# Designing a nanobody against a Rhizobium response regulator

This site mixes two kinds of chemistry. Leucines and aromatic rings offer hydrophobic surface, while several arginines and a glutamate sit among them, so a binder has to cover nonpolar patches without stranding the charges next door. The target comes from a Rhizobium response regulator with CheY-like receiver, AAA-type ATPase and DNA-binding domains, and the binder is a 113-residue nanobody. All structures and all effects of sequence changes here are inferred by computation, not measured.

Target sequence: MGKLDRNAITILIVDDELSVRMALRAELEDAAMTVIEARNATEALRELEANMNIEAVLSDIRMPGGFDGVALARLVERRWPFVRILLTSGERAVSDRDLPSGTRYIAKPYESRQVVATIRGMVRGYA

Starting nanobody: EVQLVESGGGVVQPGGSLRLSCVASRITSPPKYMAWYRQTPGNQRDWLATITIDGDAVYADSVKGRFTVSRDNAKNTVYLQMNSLRPEDTALYYCRDLLGDYWGQGTLVTVSS

Predicted complex (target, then binder):
Amino acid sequence: MGKLDRNAITILIVDDELSVRMALRAELEDAAMTVIEARNATEALRELEANMNIEAVLSDIRMPGGFDGVALARLVERRWPFVRILLTSGERAVSDRDLPSGTRYIAKPYESRQVVATIRGMVRGYA
Amino acid sequence: EVQLVESGGGVVQPGGSLRLSCVASRITSPPKYMAWYRQTPGNQRDWLATITIDGDAVYADSVKGRFTVSRDNAKNTVYLQMNSLRPEDTALYYCRDLLGDYWGQGTLVTVSS
Repeated sequence: MGKLDRNAITILIVDDELSVRMALRAELEDAAMTVIEARNATEALRELEANMNIEAVLSDIRMPGGFDGVALARLVERRWPFVRILLTSGERAVSDRDLPSGTRYIAKPYESRQVVATIRGMVRGYA
Repeated sequence: EVQLVESGGGVVQPGGSLRLSCVASRITSPPKYMAWYRQTPGNQRDWLATITIDGDAVYADSVKGRFTVSRDNAKNTVYLQMNSLRPEDTALYYCRDLLGDYWGQGTLVTVSS
């Protein structure tokens, strides 16, 4: 009976570390979200172009090669303005006043419940 | 098979400017995302900028405010305008069809007094 859950959120997680993606997937799926994975910003763009039902992006800021989560967030804001973006980082080096409007930030370490609640608030917060 | 050819590299003094070009051929439609990278010996290629088919661009912090990417879809050409060049900008510069994963051969930029 839950197969066509109209409240299910489709989220793209972007992180180069497999162990991080596995932990996030497990937590997000336990929260009844549909999870798509990418290892970097290029893969994230490929997934966004292929999957019009993505409603949120959870991305690490620092990624190999320098195409970082902030740059990804700016492209997403311009190309998919209704897609919500949550950025994570172990450093507060991104005290950047240039963050896109509506992009939110969670510092590591974070609680998995906080991530789930934040995503739901960003996507479904005015039901 | 997509072919990308960079040009416009050369020797310039610190503070100077160069404009790089990247011409795409053997394409059926303009690539949705074009990017510029650079590489110094012994290092991975570093991302500098990405431009969408609509002309929207994002930049690495190291070049923001000094480099501008643009494109002319009628000519299948992407440009990198580099201003206020510094010795650390010395590198081999590549363009890339980001989602197609095609690379050019690179064009060398040397910033030296």

Numbering is sequential along each chain, with no antibody scheme applied. The target presents T42, L45, R46, E49, A71, R74, L75, R78 and R79 on helices, and G65, G66, F67 and W80 on loops. At the start, the binder's CDR1 lies by target L45, E49 and R79, its CDR2 by A71 and L75, and its CDR3 by T42 and R46. Binder framework residue W47 rests on target G66, F67 and A71 and makes a backbone hydrogen bond to G65.

Every replacement is in the binder. Each variant is built on, and compared with, the best design so far, called the template.

## 1. Y33G and T50I

Y33, in CDR1, packs against target L45 and E49 and hydrogen-bonds to E49 and R79. T50, in CDR2, only grazes target F67 and L75. The way I see it, this pair is a large loss for predicted binding. No reliable complex emerges. Removing the ring is a plausible cause, but its effect cannot be separated from that of T50I.

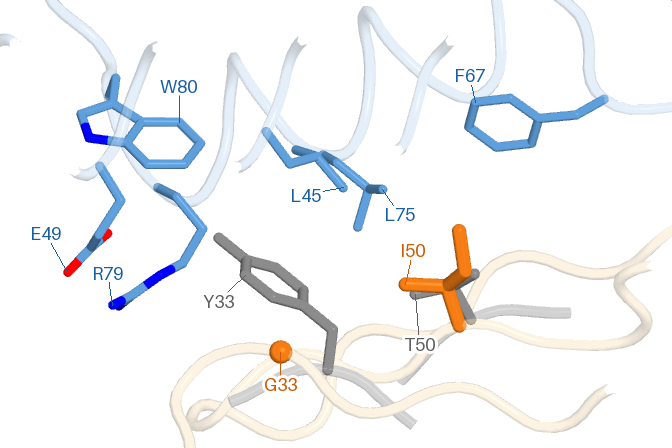
Y33G and T50I near target L45, E49, F67 and L75, with old side chains in gray, new ones in orange and target residues in blue. In every panel, a dashed line is a polar contact in that particular model; the description keeps to bonds found in a majority of the models.

## 2. Y33W

Tryptophan takes the place of the tyrosine that touches target L45, E49 and R79. This variant is predicted to bind more weakly than the template. W33 keeps a hydrogen bond to E49, loses the one to R79, and spreads over target L45, E49, L75, R79 and W80. Elsewhere, binder D61 pairs with target R97, while binder R96 nears the like charge of target R46. The wider contact brings no benefit, perhaps because the double ring is too bulky.

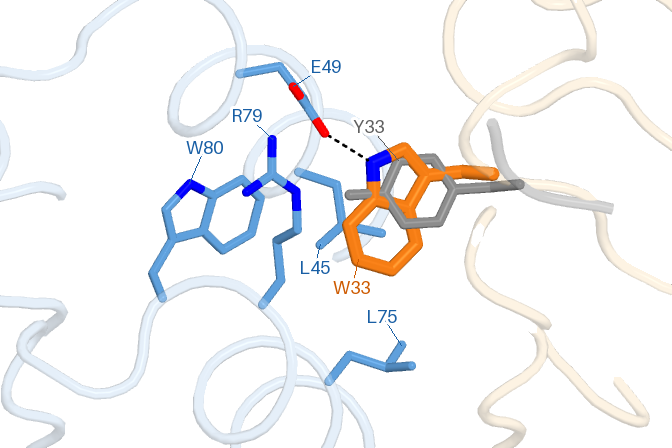
Y33W among target L45, E49, L75, R79 and W80.

## 3. P31L and T52L

P31, in CDR1, has no lasting contact with the target, and T52, in CDR2, just brushes target L75. Predicted binding after these replacements is better than the template's, and both are carried forward.

L31 still makes no steady contact, but L52 now packs against L75, as does binder T50. Binder V58 leaves target A71, and binder K32 and R96 sit near the like charges of target R79 and R46. Leucine meeting leucine is the likeliest source of the gain, although removing the proline may also alter CDR1.

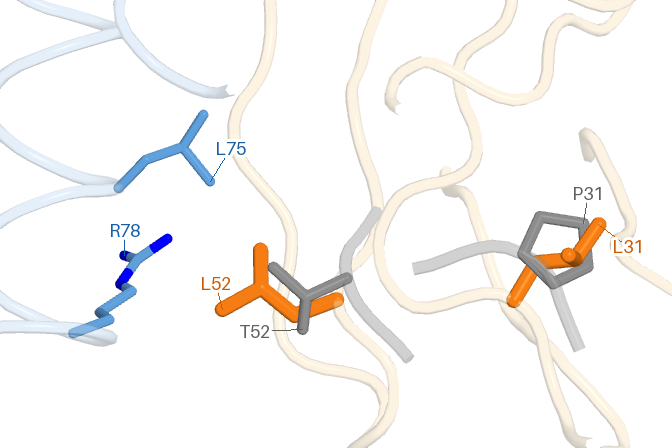
T52L and P31L, shown with target L75 and R78.

## 4. L98V and L99V

Both leucines are in CDR3. L98 rests on target T42 and makes a backbone hydrogen bond to R46, while L99 lies against target R46 and E49. I read the double replacement as a large predicted loss, and no dependable binding pose is found. Valine is shorter and branches nearer the backbone, so either replacement could cost reach or distort the loop.

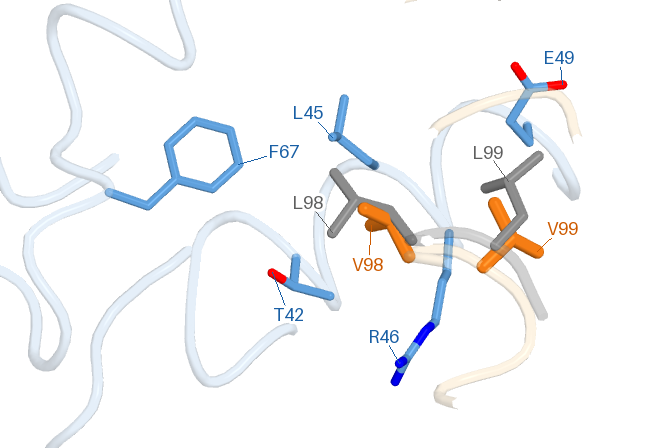
L98V and L99V beside target T42, L45, R46 and E49.

## 5. Y33I

In the current template, Y33 packs against target L45, E49 and R79 and hydrogen-bonds to the two charged residues. With isoleucine here, the variant is expected to bind more weakly than the template. I33 retains only the contact with L45. Hydrophobicity alone seems insufficient, as the shorter side chain lacks the ring's reach and flat face.

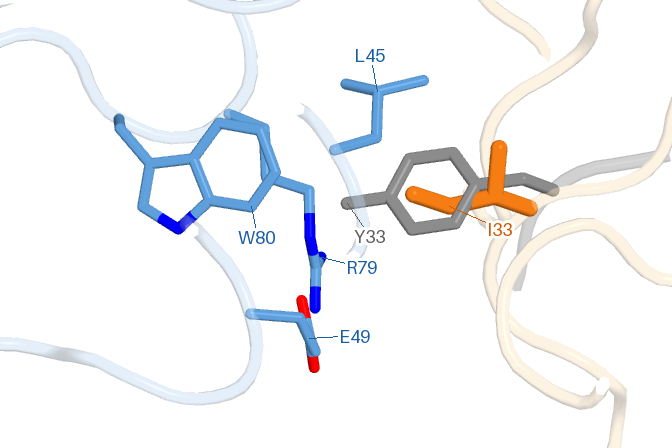
Y33I with target L45, E49, R79 and W80.

## 6. A57Y and L99V

A57, in CDR2, makes no steady target contact, whereas L99 lies against target R46 and E49. Modelled binding after this pair is far worse than the template's, and the binder's placement becomes uncertain. L99V is shared with variant 4, which casts suspicion on it, but the bulky tyrosine could also contribute.

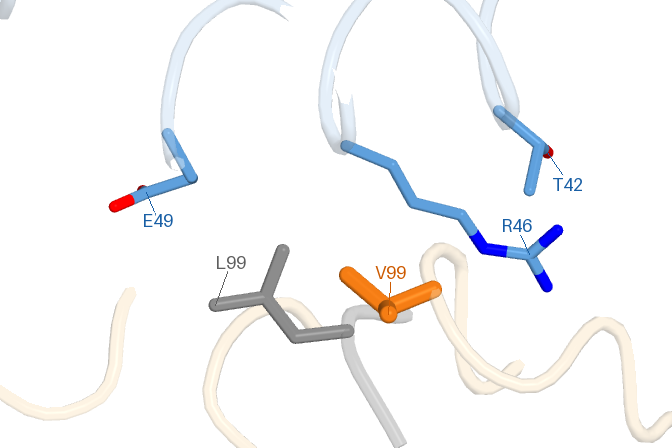
L99V near target T42, R46 and E49.

## 7. Y33N and L52D

Y33 spans target L45, E49 and R79, and L52 covers target L75. As I see it, these replacements are a large loss for computed binding. The prediction settles on no convincing complex. Small polar groups now face both leucine patches, and aspartate would be costly to bury against L75, though neither replacement is tested alone.

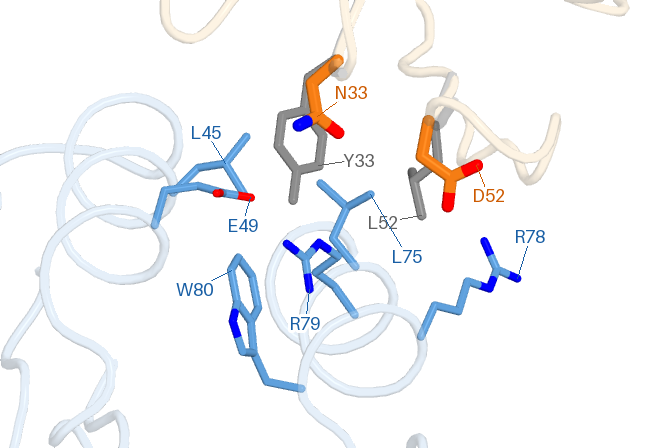
Y33N and L52D laid onto the earlier design's pose, near target L45, E49, L75 and R79.

## 8. Y33R

Arginine replaces the tyrosine that bridges target E49 and R79 and touches L45. This variant is predicted to bind far more weakly than the template, and it has no trustworthy pose. Arginine could in principle pair with E49, but it would also bring positive charge toward R79 and give up the aromatic cover over L45.

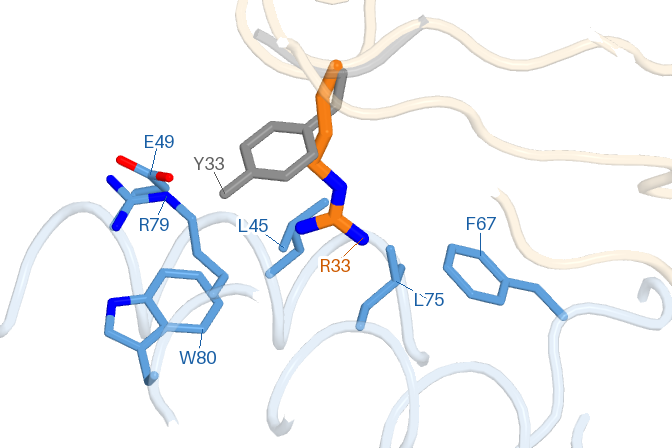
Y33R laid onto the earlier design's pose, among target L45, E49, R79 and W80.

## 9. T50M and R96H

T50 packs against target L75, and R96, in CDR3, sits near the like charge of target R46. Expected binding after these replacements is worse than the template's. M50 reaches target F67 as well as L75, binder Y33 also touches L75, and H96 has no steady partner. However, binder W47 loses its backbone hydrogen bond to target G65. The longer methionine may push the framework out of position, though R96H could share responsibility.

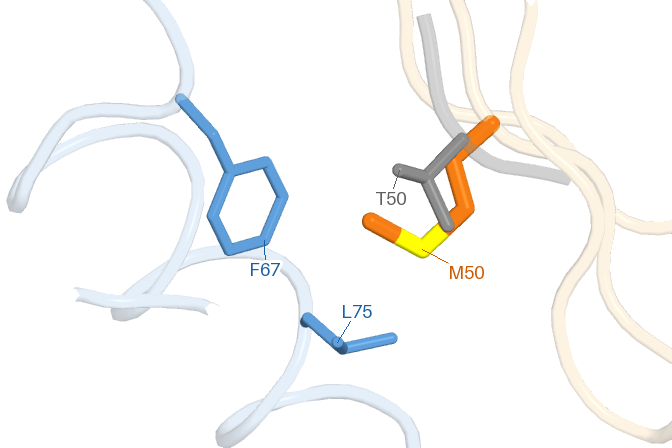
T50M next to target F67 and L75.

## 10. K32R and R96Y

K32, in CDR1, forms a salt bridge with target E49 while lying near R79, and binder R96 is close to target R46. To my eye, this pair is a loss for predicted binding. R32 keeps both of the lysine's relationships, and Y96 hydrogen-bonds to R46. Meanwhile, binder Y33 loses its packing on target L45 and its hydrogen bond to R79. That disturbance may outweigh the new bond, and either replacement could cause it.

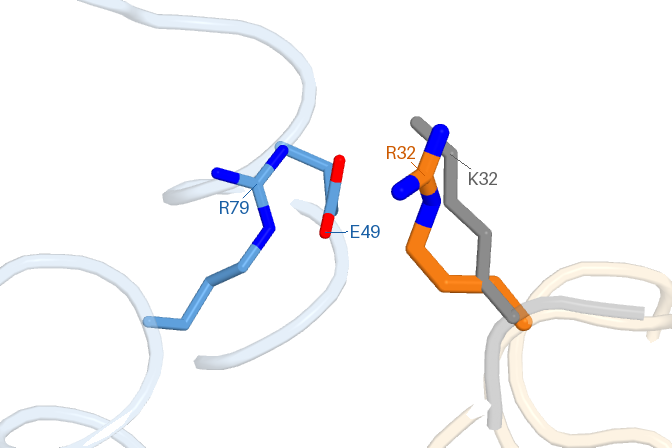
K32R with target E49 and R79.

## 11. L98Y

L98 sits on target T42, with its backbone hydrogen-bonded to R46. With tyrosine in its place, the variant is computed to bind far more weakly than the template. No credible docking remains. Since this is a single replacement, position 98 itself is sensitive, probably because the space beside T42 cannot take a long, rigid ring.

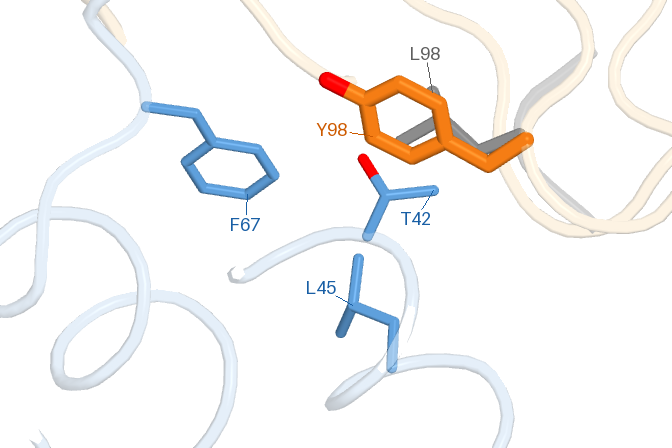
L98Y near target T42, L45 and F67.

## 12. T50K and V58W

Both CDR2 residues touch target L75, and V58 also rests against target R74. Predicted binding after this pair is far worse than the template's, with no well-defined complex. Lysine would put a charge on a hydrophobic patch, and tryptophan may crowd the helix. Either could be enough.

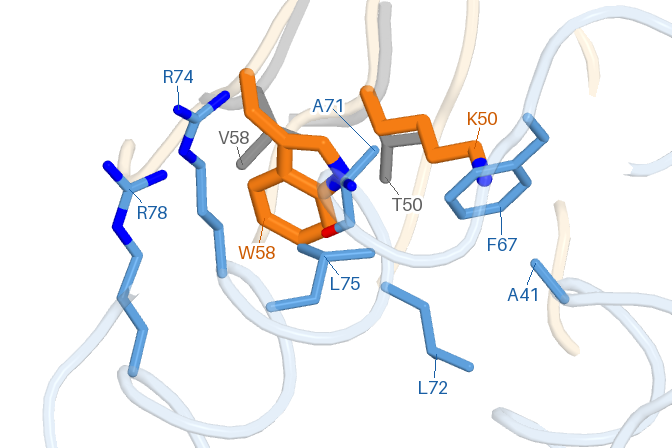
T50K and V58W laid onto the earlier design's pose, by target F67, A71, R74 and L75.

## 13. A57Q and D101E

A57 has no regular target partner, while D101, in CDR3, packs against target R46 and forms a salt bridge with it. The way I see it, the pair is a large loss for modelled binding. Yet E101 keeps both interactions, and Q57 still has no steady contact. Binder T50 slips off target L75, and binder V58 regains target A71. These modest shifts do not explain so large a drop.

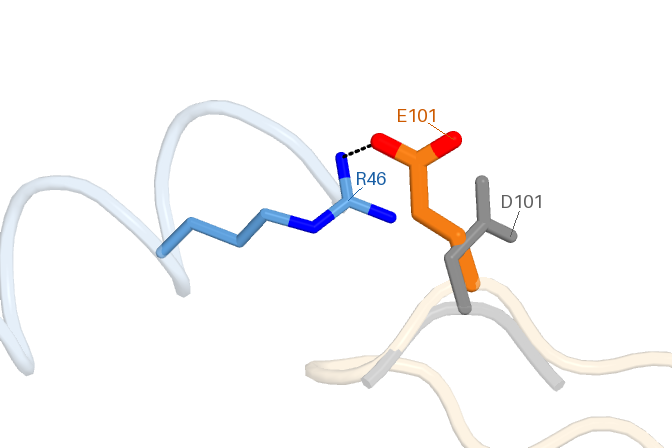
D101E beside target R46.

## 14. L99T

L99 lies against target R46 and E49. The threonine variant is predicted to bind more weakly than the template. T99 only skims R46 and no longer reaches E49. Arginine and glutamate have nonpolar stems beneath their charged tips, and leucine probably covers these better than a short, polar side chain can.

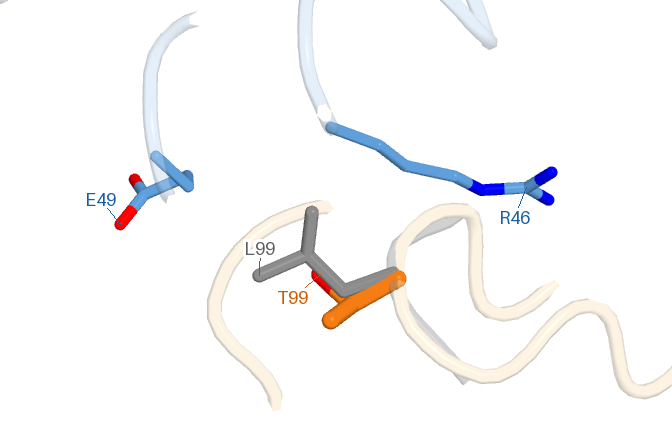
L99T with target R46 and E49.

## 15. A57G and L99V

A57 makes no steady target contact, and L99 packs against target R46 and E49. Computed binding after these replacements is far worse than the template's. G57 has no steady contact either, and V99 makes a backbone hydrogen bond to R46 but loses the leucine's packing. New contacts of binder V58 with target A71 and binder D61 with target R97 do not compensate.

Every variant containing L99V fares very poorly, which fits the threonine result. Valine is never tested alone, however, and glycine may also loosen CDR2.

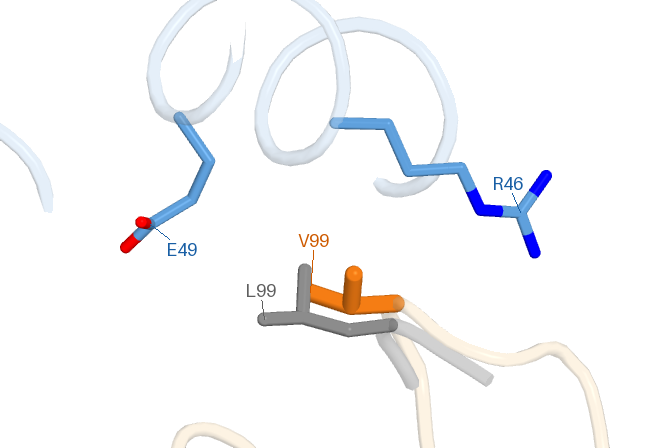
L99V beside target R46 and E49.

## 16. L99H

Histidine replaces the leucine that rests on target R46 and E49. I read this as a large loss for expected binding. H99 packs against R46 and hydrogen-bonds to it through both backbone and side chain, but gives up E49. The wider interface shifts too: binder Y33 loses its hydrogen bond to target R79, binder T50 moves from target L75 to F67, and binder D54 and D56 pair with R79. The added polar contacts apparently cannot replace the leucine's nonpolar fit.

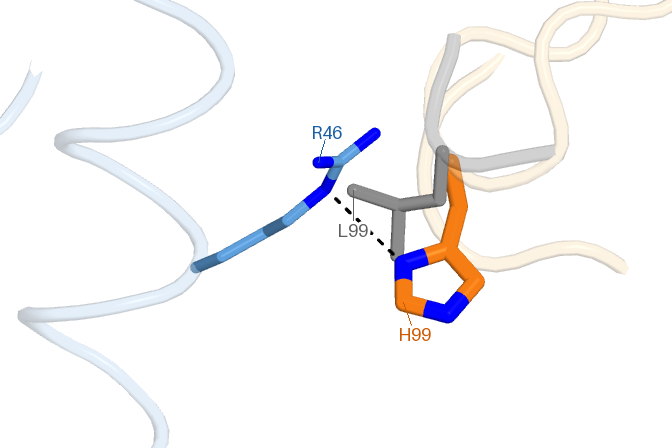
L99H with target R46, the old binder laid onto the new pose.

## 17. Y33F

This replacement removes only the hydroxyl from Y33, which packs against target L45, E49 and R79 and hydrogen-bonds to the latter two. The variant is predicted to bind more strongly than the template, and Y33F is carried forward.

F33 makes neither hydrogen bond, and packs against target L45, R79 and W80. Binder V58 also gains target A71, and binder L99 gains target L45. The hydroxyl's bonds may not have repaid the cost of taking it out of water. A plain six-membered ring seems to suit this spot, offering more reach than isoleucine, less bulk than tryptophan and no charge.

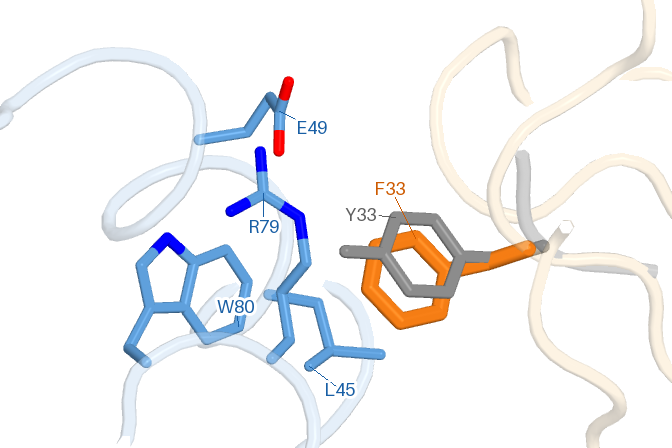
Y33F among target L45, E49, R79 and W80.

## 18. D56Y

D56, in CDR2, packs against target R78 and forms a salt bridge with it. Modelled binding after the change to tyrosine is better than the template's, so D56Y is kept as well.

Y56 lies against both L75 and R78 of the target. Binder L52 now reaches R78 too, while binder V58 leaves target A71. An exposed salt bridge is often worth little in water, and a ring that covers both a leucine and the flank of an arginine probably offers more. Binder D54 supplies a salt bridge to R78 in this design.

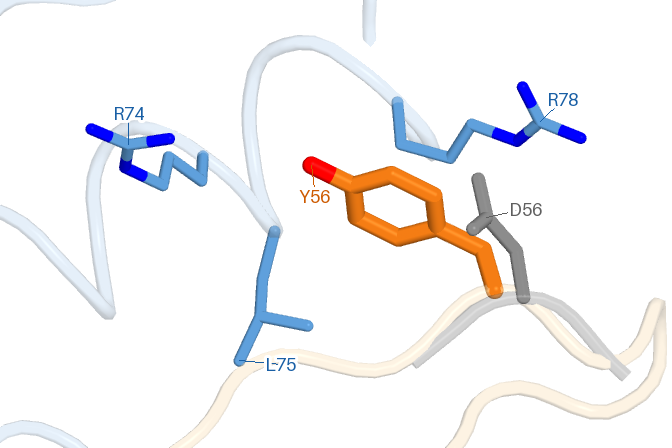
D56Y with target R74, L75 and R78.

## 19. R96T

R96 sits close to the like charge of target R46. The way I see it, R96T is a non-event for predicted binding, and the template keeps its arginine. T96 makes no steady target contact. Removing the nearby charge brings no evident benefit, which suggests that the repulsion is weak or screened by water.

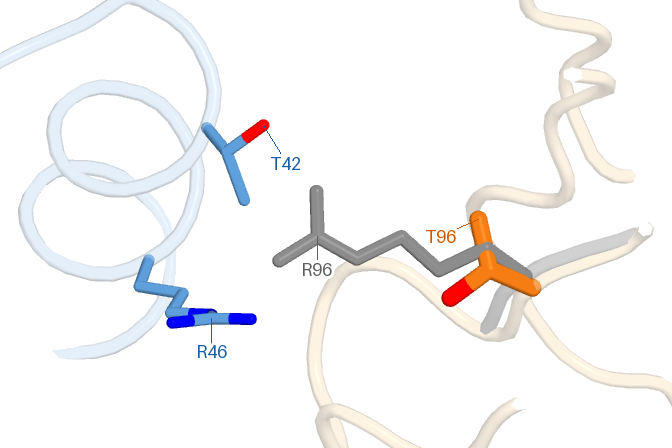
R96T near target T42 and R46.

## What this target wants from a binder

The best design carries P31L, Y33F, T52L and D56Y. It is predicted to bind far better than the starting nanobody, and its modelled interface is well defined.

Final nanobody: EVQLVESGGGVVQPGGSLRLSCVASRITSPLKFMAWYRQTPGNQRDWLATILIDGYAVYADSVKGRFTVSRDNAKNTVYLQMNSLRPEDTALYYCRDLLGDYWGQGTLVTVSS

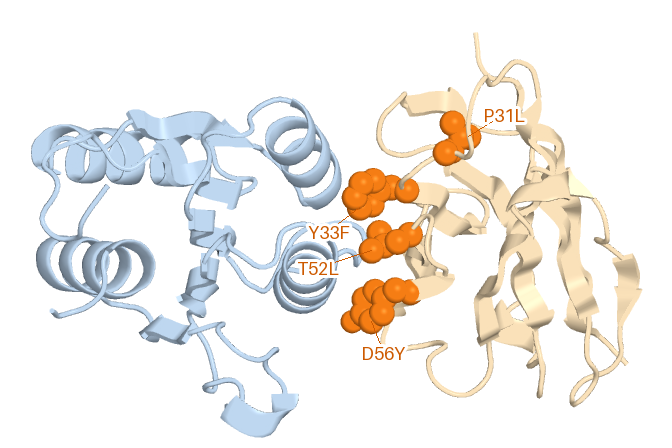
The whole final complex, with the target in pale blue, the binder in pale orange and side chains that differ from the start as orange spheres.

The predictions favor well-sized nonpolar side chains against the target's leucines and the stems of its charged residues. At binder position 33, they favor phenylalanine over target L45, R79 and W80. Around target L75 and R78, they favor tyrosine at 56 and probably leucine at 52, whose benefit is not separated from P31L. In CDR3, they favor keeping L98 on target T42 and L99 across target R46 and E49.

Binder W47 holds the target's G65 to F67 loop, and the small T50 and V58 sit against target L75. Salt bridges join binder K32 to target E49, binder D54 to target R78 and binder D101 to target R46. None of these binder residues is tested alone, so keeping them is a cautious default. Position 96 tolerates arginine or threonine.

The predictions argue against tryptophan, isoleucine or arginine at 33, tyrosine at 98, and shorter or polar residues at 99. Less certainly, they discourage charges facing target L75, extra bulk at 50 or 58, and changes at 57, all seen only in paired replacements. Above all, they favor preserving close nonpolar fit over trading it for extra hydrogen bonds or salt bridges.